# Fitting a minibinder to a Mor transcription activator domain

How can a small protein hold on to a surface where oily side chains lie among charged ones? Covering nonpolar atoms is generally favorable, but covering a charge strips away its water, and something has to compensate. This was the problem posed by a Mor transcription activator domain-containing protein from Desulfovibrio, whose site spanned helices, short strands and loops.

The target sequence: MYQPEESVARHLEAMHVSSPEPCGLDVLEFALLPRQGQELARLLGLPATLKLVENYGGLTLRIPYGETPLGRAMLADIAKRVDHDTARALARKYAATELYIPNCKLALVKVRDAAILRDRAELAEQGLSERQLVQVLALRYRLCDRYIWRILKKPSPADPPAQRQGSLL

The starting binder, a miniprotein of 83 residues: GPDDESLDLSDEEVQEILAEFYRHAQPRPERRRLAEAIRRESPSLRKEFAAFLVQVALTTRDPEQLIPRSFEAAEIFLEAVKQ

Predicted complex (target, then binder):
Amino acid sequence: MYQPEESVARHLEAMHVSSPEPCGLDVLEFALLPRQGQELARLLGLPATLKLVENYGGLTLRIPYGETPLGRAMLADIAKRVDHDTARALARKYAATELYIPNCKLALVKVRDAAILRDRAELAEQGLSERQLVQVLALRYRLCDRYIWRILKKPSPADPPAQRQGSLL
Amino acid sequence: GPDDESLDLSDEEVQEILAEFYRHAQPRPERRRLAEAIRRESPSLRKEFAAFLVQVALTTRDPEQLIPRSFEAAEIFLEAVKQ
Repeated sequence: MYQPEESVARHLEAMHVSSPEPCGLDVLEFALLPRQGQELARLLGLPATLKLVENYGGLTLRIPYGETPLGRAMLADIAKRVDHDTARALARKYAATELYIPNCKLALVKVRDAAILRDRAELAEQGLSERQLVQVLALRYRLCDRYIWRILKKPSPADPPAQRQGSLL
Repeated sequence: GPDDESLDLSDEEVQEILAEFYRHAQPRPERRRLAEAIRRESPSLRKEFAAFLVQVALTTRDPEQLIPRSFEAAEIFLEAVKQ
């Protein structure tokens, strides 16, 4: 029934229809996670991984053996913020290493930009000019016009003429 | 290091970290009790606690949570000592 790409597109569309706010972590599916986030999700499950990202995204965690009071305290703190099973799984897999937790900001930006490109195609099919669809997209996504032009990989009309070389999409 | 889940903190750094922790404990009886429990621990355990406080601070995103999480950390650490 679903292809992976169609499933992703459907979730992105539902997110934009049902949410008045920018994308949060809850719109991230396994396939959208950075490679290291996917590895964590295979170990911990997606819900625990997203909690880990929420609390520690963009940070590097030192994972202890848990054999000293400090090490036990560090694992207990992770357990308190996420859950006990997650802390135990991290200790078993990553003891005595430093574990980078992806911040997923880049993934969320990619989700938003993909939705903008899809909406642009739909607006173009409705006969809107490029200036009209940029204006609609800027309002819809709460971004400035210049930034929308950058996402579309086209020079803004306000840019110098030398920068109006077209980008291939 | 192998068994240094503690940080490379000098004695002076440990004293500064703990002094700040004790200062923030003064307004509240429940926090003062945690601070007194930490003071009764060995110098080695107090150094480990100071290292834990640094780790908690480095992983606390919301500045308003730094002080509350320091006292949560004391509870967590004292329990870890018992184990």

Every structure and every effect on binding described here was predicted by computation, not measured. Each variant was made from the best design so far and compared with it.

## Methionine in place of Glu5

With methionine in place of Glu5, in the binder's opening loop, the modelled interaction stayed about the same. The glutamate had hydrogen-bonded to the target's Arg62, Tyr65 and Thr68 and rested against Pro64 and Leu70. Methionine only grazed Arg62, and the neighboring binder Asp4 lost its backbone bond to that residue. This polar network seemed dispensable, and the starting design stayed.

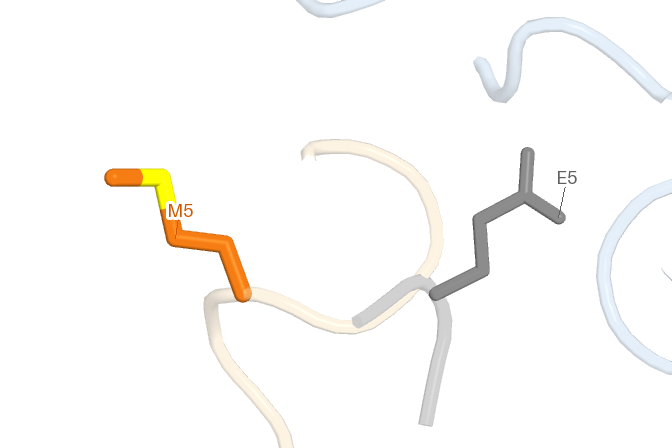
Methionine (orange) in place of Glu5 (gray), with the old binder laid onto the new pose and no target residue (blue in these close-ups) near enough to draw. Throughout, dashed lines are the polar contacts of just the one model drawn; only those that persist from model to model count as bonds in the text.

## Serine in place of Thr60

Serine in place of Thr60 also left the modelled interaction level, and was not kept. This loop threonine had only brushed the target's Arg81, so little was lost when serine, a methyl group smaller, made no lasting contact.

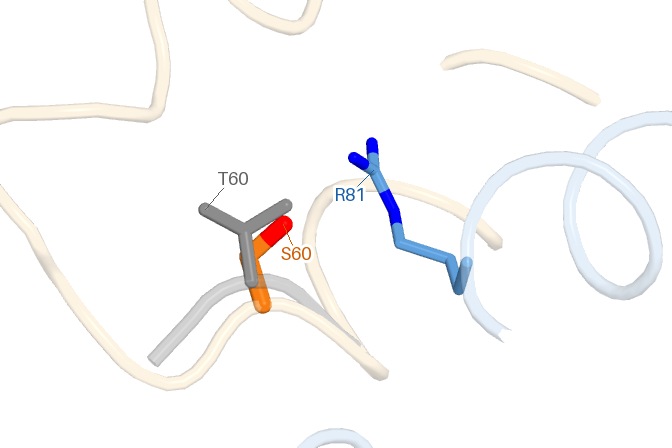
Serine in place of Thr60, with the target's Arg81.

## Leucine in place of Phe52

Leucine in place of Phe52 made the modelled interaction much weaker. From the binder's third helix, the ring had lain across the target's Leu70, Ala73, Met74 and Asp77. Leucine no longer reached Asp77, and some hydrogen bonds from the binder's opening loop went too. Since those had already proved expendable, the likelier cause was the loss of a broad, flat ring. Phenylalanine stayed.

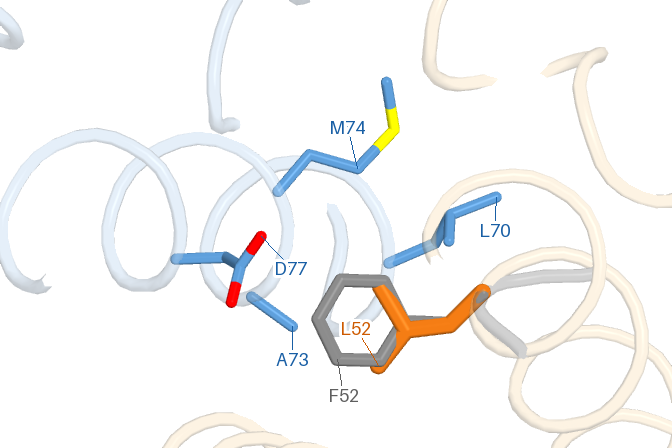
Leucine in place of Phe52, with the target's Leu70, Ala73, Met74 and Asp77.

## Arginine in place of Phe52

The modelled interaction was also far weaker with arginine in place of Phe52, and the variant was dropped. It could not be placed reliably on the target. Although the target's Asp77 offered an opposite charge, the rest of this patch was nonpolar, and arginine probably matched it poorly.

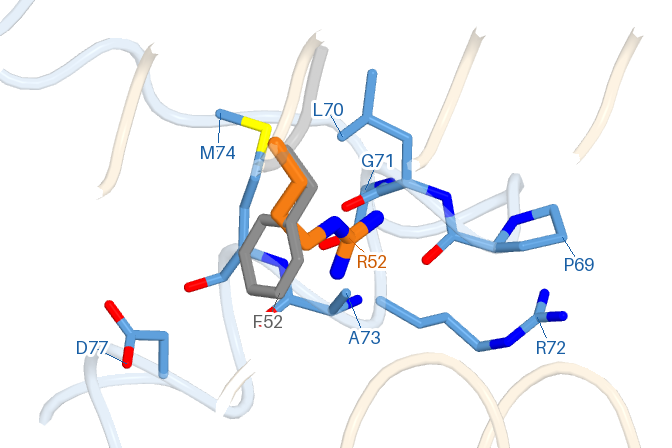
Arginine in place of Phe52, laid onto the earlier pose beside the target's Leu70, Ala73, Met74 and Asp77.

## Tryptophan in place of Thr59

Tryptophan in place of Thr59 made the modelled interaction stronger. At the end of the binder's third helix, threonine had touched the target's Tyr56 and Leu59 and made a backbone hydrogen bond to Arg81. Tryptophan retained only Tyr56 among these partners, but spread onto Leu61, Met74, Asp77 and Ile78. Elsewhere, binder Ala51 settled against the target's Leu70. The large indole ring probably helped by covering a mostly hydrophobic patch beyond threonine's reach. This became the best design so far.

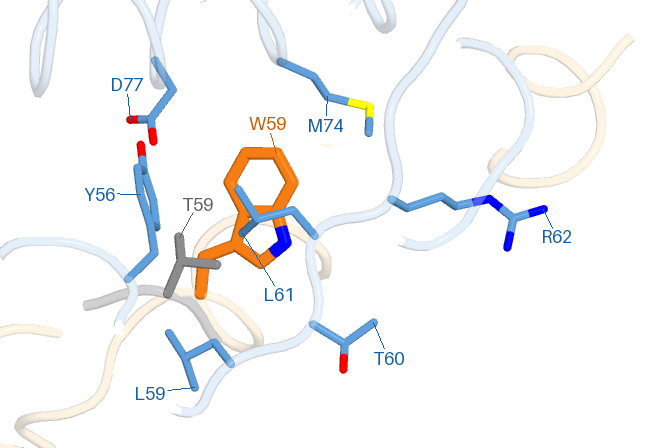
Tryptophan in place of Thr59, with target residues including Tyr56, Leu61, Met74 and Asp77.

## Leucine in place of Ser6

Leucine in place of Ser6 brought no real change in the modelled interaction and was set aside. Serine had skimmed the target's Leu70, whereas leucine lay against both Leu70 and Met74. The chemistry matched, but ordering a flexible loop may have cost as much as the contact offered.

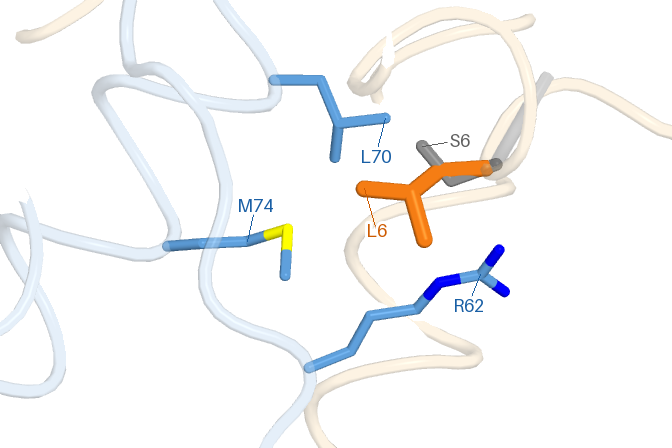
Leucine in place of Ser6, with the target's Arg62, Leu70 and Met74.

## Glutamate in place of Gln83

With glutamate in place of Gln83, the modelled interaction held steady. The binder's terminal residue went from a glancing contact with the target's Arg72 to a salt bridge. Such pairs often add little at a chain end, where water competes for both charges. Glutamine was retained.

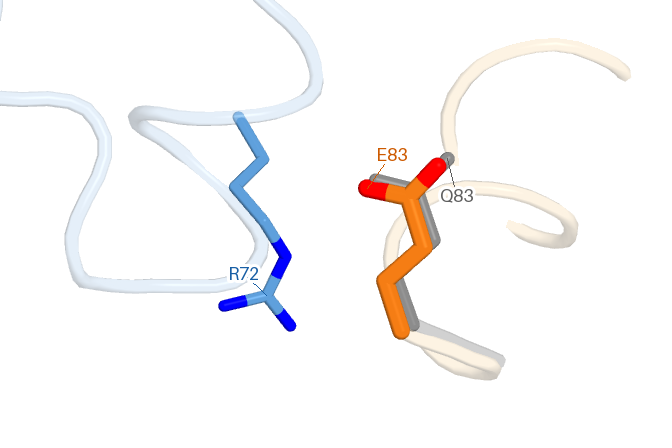
Glutamate in place of Gln83, with the target's Arg72.

## Threonine in place of Leu45

Threonine in place of Leu45 left the modelled interaction essentially unchanged. Leucine, on the binder's third helix, had leaned on the target's Pro69, and the shorter threonine lost touch with it. That contact was apparently peripheral, and the mutation was not carried forward.

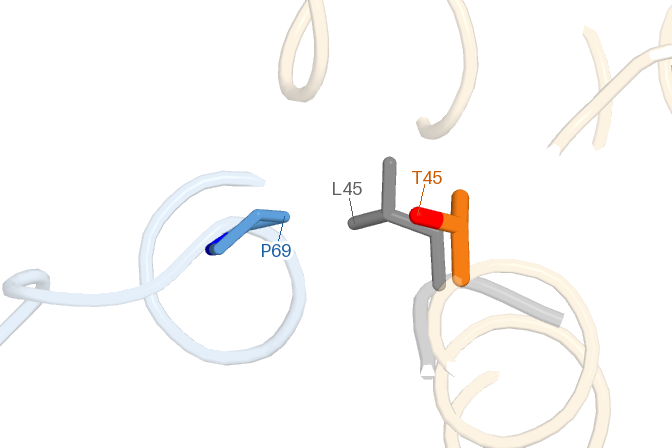
Threonine in place of Leu45, with the target's Pro69.

## Isoleucine in place of Phe77

The modelled interaction weakened sharply with isoleucine in place of Phe77, on the binder's fourth helix. Isoleucine still touched the target's Pro69 and even added Ala73, although binder Ala51 lost Leu70. These contacts hardly explained so large a drop. Aromatic rings stack well on proline, and a branched side chain may have been a poor substitute. The ring stayed.

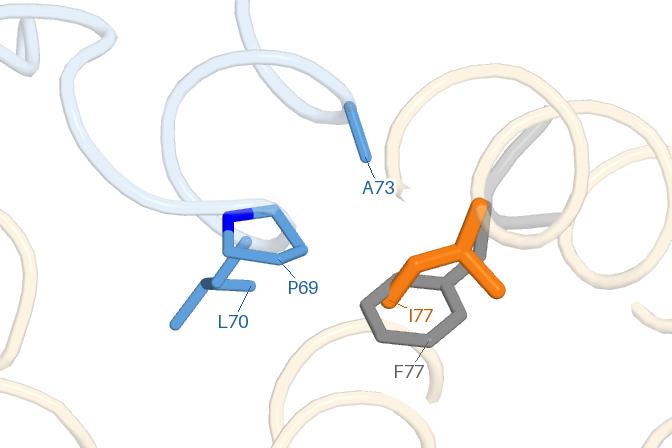
Isoleucine in place of Phe77, with the target's Pro69, Leu70 and Ala73.

## Glutamine in place of Leu7

Glutamine in place of Leu7 made the modelled interaction neither stronger nor weaker, and was not adopted. This loop leucine had scarcely reached the target's Leu70, and glutamine found no regular partner. There was probably little hydrophobic contact to lose.

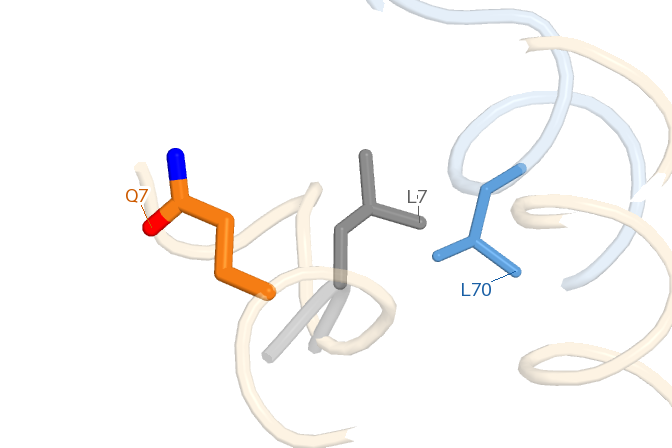
Glutamine in place of Leu7, with the target's Leu70.

## Tyrosine in place of Glu72

Tyrosine in place of Glu72 gave a much weaker modelled interaction. From the binder's fourth helix, glutamate had formed salt bridges with the target's Lys80 and Arg81, despite lying near the negative Asp77. Tyrosine still rested on Lys80 but had no charge to pair with it. Binder Glu48 also slipped off the target's Pro69, and Ala51 off Leu70. The salt bridges had probably helped seat the helix, and glutamate was kept.

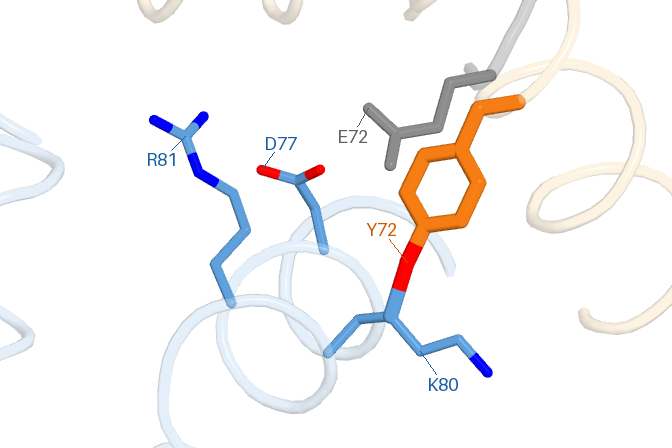
Tyrosine in place of Glu72, with the target's Asp77, Lys80 and Arg81.

## Aspartate in place of Arg69

With aspartate in place of Arg69, the modelled interaction became far weaker. This fourth-helix arginine had paired with the target's Asp77 while lying against the like-charged Arg81. Aspartate turned that repulsion into a salt bridge, but gave up the Asp77 pairing, and the binder lost packing on the target's Leu59, Pro69 and Leu70. Perhaps a short acid could not replace arginine's reach, or added too much negative charge near Asp77. The variant was discarded.

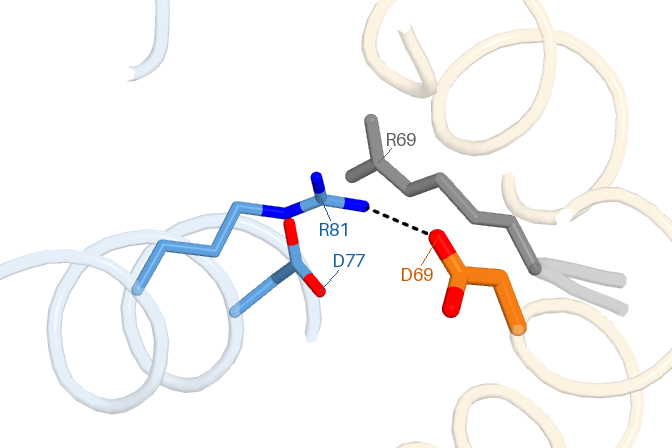
Aspartate in place of Arg69, with the target's Asp77 and Arg81.

## Serine in place of Arg61, aspartate in place of Glu72, glutamate in place of Ile76

This variant combined serine in place of Arg61, aspartate in place of Glu72 and glutamate in place of Ile76. The modelled interaction was much weaker, with no trustworthy pose, and none of the mutations was kept.

Binder Arg61, in the loop after the third helix, had hydrogen-bonded to the target's backbone at Glu54 and Gly57. Binder Ile76, on the fourth helix, had covered the target's Ala73 and Asp77, an awkward place for another acid. Shortening Glu72 may also have strained its salt bridges. The blame could not be divided.

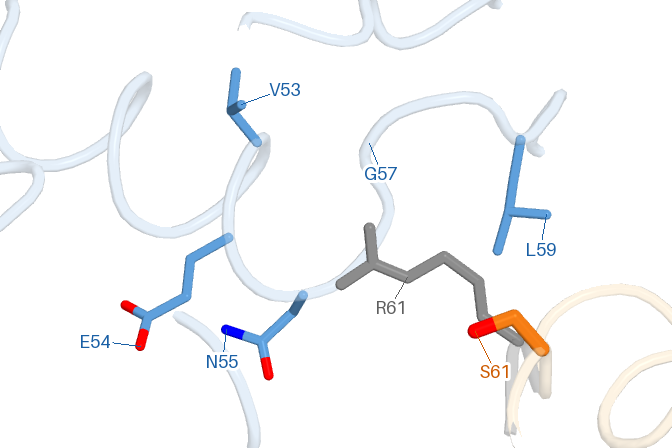
Serine in place of Arg61, laid onto the earlier pose near the target's Glu54, Asn55, Gly57 and Leu59.

## Tryptophan in place of Gln55, phenylalanine in place of Leu58, threonine in place of Trp59

Tryptophan in place of Gln55, phenylalanine in place of Leu58 and threonine in place of Trp59 together made the modelled interaction stronger. In effect, the tryptophan moved one turn back along the binder's third helix.

Where glutamine had touched only the target's Met74, Trp55 covered Leu61, Met74 and Ile78, much of the patch Trp59 had occupied. Binder Phe58 lay against the target's Leu59, which leucine had merely grazed, and the restored Thr59 kept the contact with Tyr56. The rings may have shared this hydrophobic surface more effectively, though no mutation could be credited alone. All were carried forward in the new best design so far.

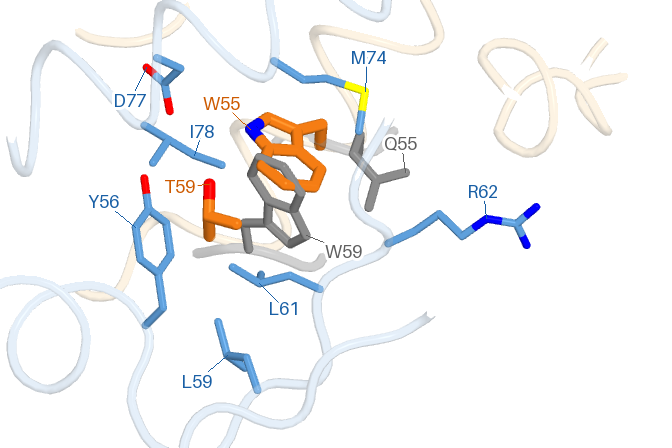
Threonine in place of Trp59 and tryptophan in place of Gln55, with target residues including Tyr56, Leu61, Met74 and Ile78.

## Glutamine in place of Glu48, isoleucine in place of Thr59, arginine in place of Leu66

The modelled interaction was about the same with glutamine in place of Glu48, isoleucine in place of Thr59 and arginine in place of Leu66. On the binder's third helix, glutamine preserved glutamate's packing and hydrogen bond with the target's Leu70, suggesting that the charge was unnecessary. Isoleucine added the target's Leu59 to the Tyr56 contact. Binder position 66, on the fourth helix, had no stable target contact with either side chain. The set was not kept.

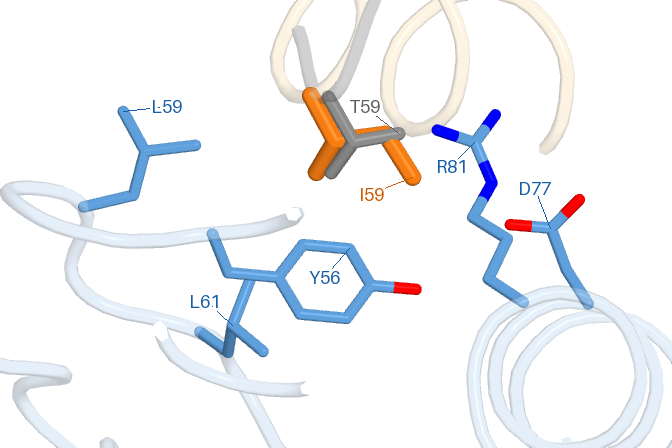
Isoleucine in place of Thr59, with the target's Tyr56, Leu59, Leu61, Asp77 and Arg81.

## Lysine in place of Asp3, alanine in place of Phe77, proline in place of Ala80

Lysine in place of Asp3, alanine in place of Phe77 and proline in place of Ala80 together left the modelled interaction far weaker, without a dependable pose. Binder Asp3 had nestled into the target's loop, hydrogen-bonding to the backbone from Tyr65 through Thr68, a role suited to a small carboxylate. Binder Phe77 and Ala80 had both covered the target's Pro69, with Ala80 also touching Arg72 and Ala73. Reversing the charge, removing the ring or distorting the fourth helix with proline could each have done harm. All were dropped.

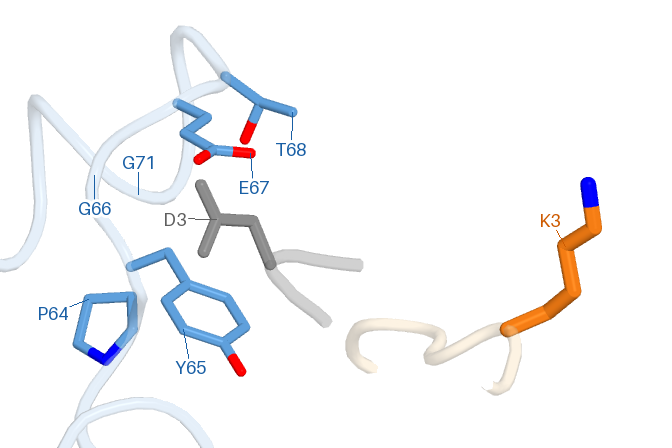
Lysine in place of Asp3, laid onto the earlier pose beside the target's loop from Pro64 to Thr68, and Gly71.

## Isoleucine in place of Thr59

On its own, isoleucine in place of Thr59 made no appreciable difference to the modelled interaction. It again reached the target's Leu59 as well as Tyr56, while binder Trp55 traded the target's Leu61 for Asp77. With Trp55 and Phe58 nearby, extra hydrophobic surface seemed to offer little, so threonine remained.

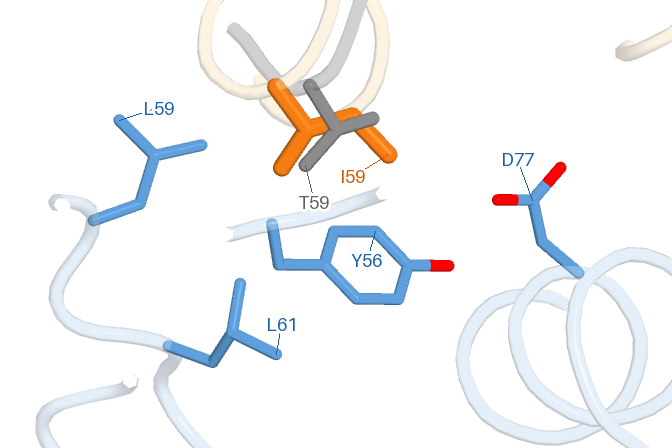
Isoleucine in place of Thr59, with the target's Tyr56, Leu59, Leu61 and Asp77.

## Proline in place of Arg61

Proline in place of Arg61 left the modelled interaction much as it was, and was not retained. Arginine's hydrogen bonds to the target's backbone at Glu54, Asn55 and Gly57 vanished, and proline made no persistent contact. Water may have satisfied those groups equally well. This hinted that the earlier variant containing Ser61 had suffered mainly from its other mutations.

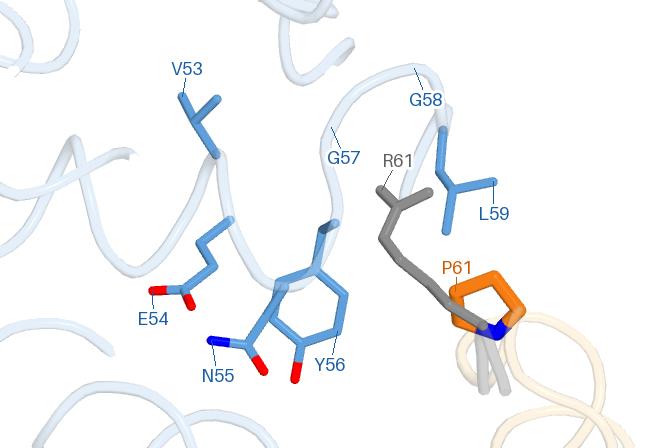
Proline in place of Arg61, with the target's Val53 through Leu59.

## What this target wants from a binder

The best design overall differed from the start only by tryptophan in place of Gln55 and phenylalanine in place of Leu58. Its modelled interaction was much stronger than the starting design's, and its interface was predicted with confidence.

The final sequence: GPDDESLDLSDEEVQEILAEFYRHAQPRPERRRLAEAIRRESPSLRKEFAAFLVWVAFTTRDPEQLIPRSFEAAEIFLEAVKQ

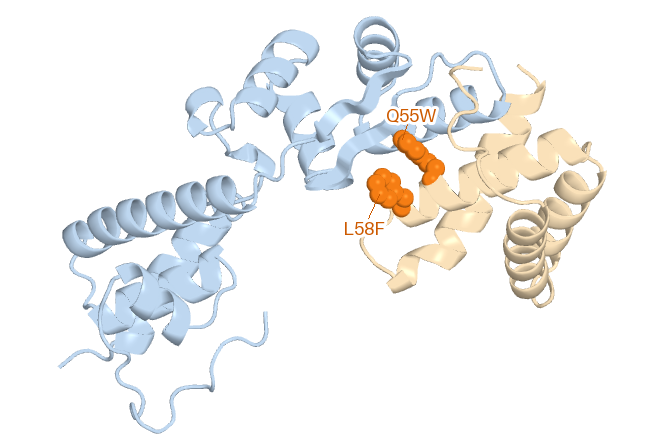
The whole final complex, with the target in pale blue, the binder in pale orange and the side chains that differ from the start as orange spheres.

The predictions favored aromatic rings over the target's hydrophobic surface. Binder Phe52 covered Leu70, Ala73 and Met74, and binder Phe77 covered Pro69, with neither tolerating the aliphatic replacement tried. Both improvements put a tryptophan on the target's Leu61, Met74 and Ile78, best from binder position 55 with Phe58 beside it and a small residue at 59.

At the charged rim, the predictions favored binder Glu72 facing the target's Lys80 and Arg81, and arginine over aspartate at binder position 69. Binder Asp3, Ile76 and Ala80 looked worth preserving, although they were changed only in combinations.

The changes to avoid, by these predictions, were shrinking or charging the central rings, removing the charge of binder Glu72 and reversing that of Arg69. Added contacts at binder positions 6 and 83 brought no predicted gain, and contacts lost at 5, 45 and 61 carried no predicted cost. Where a contact sat appeared to matter more than simply making it.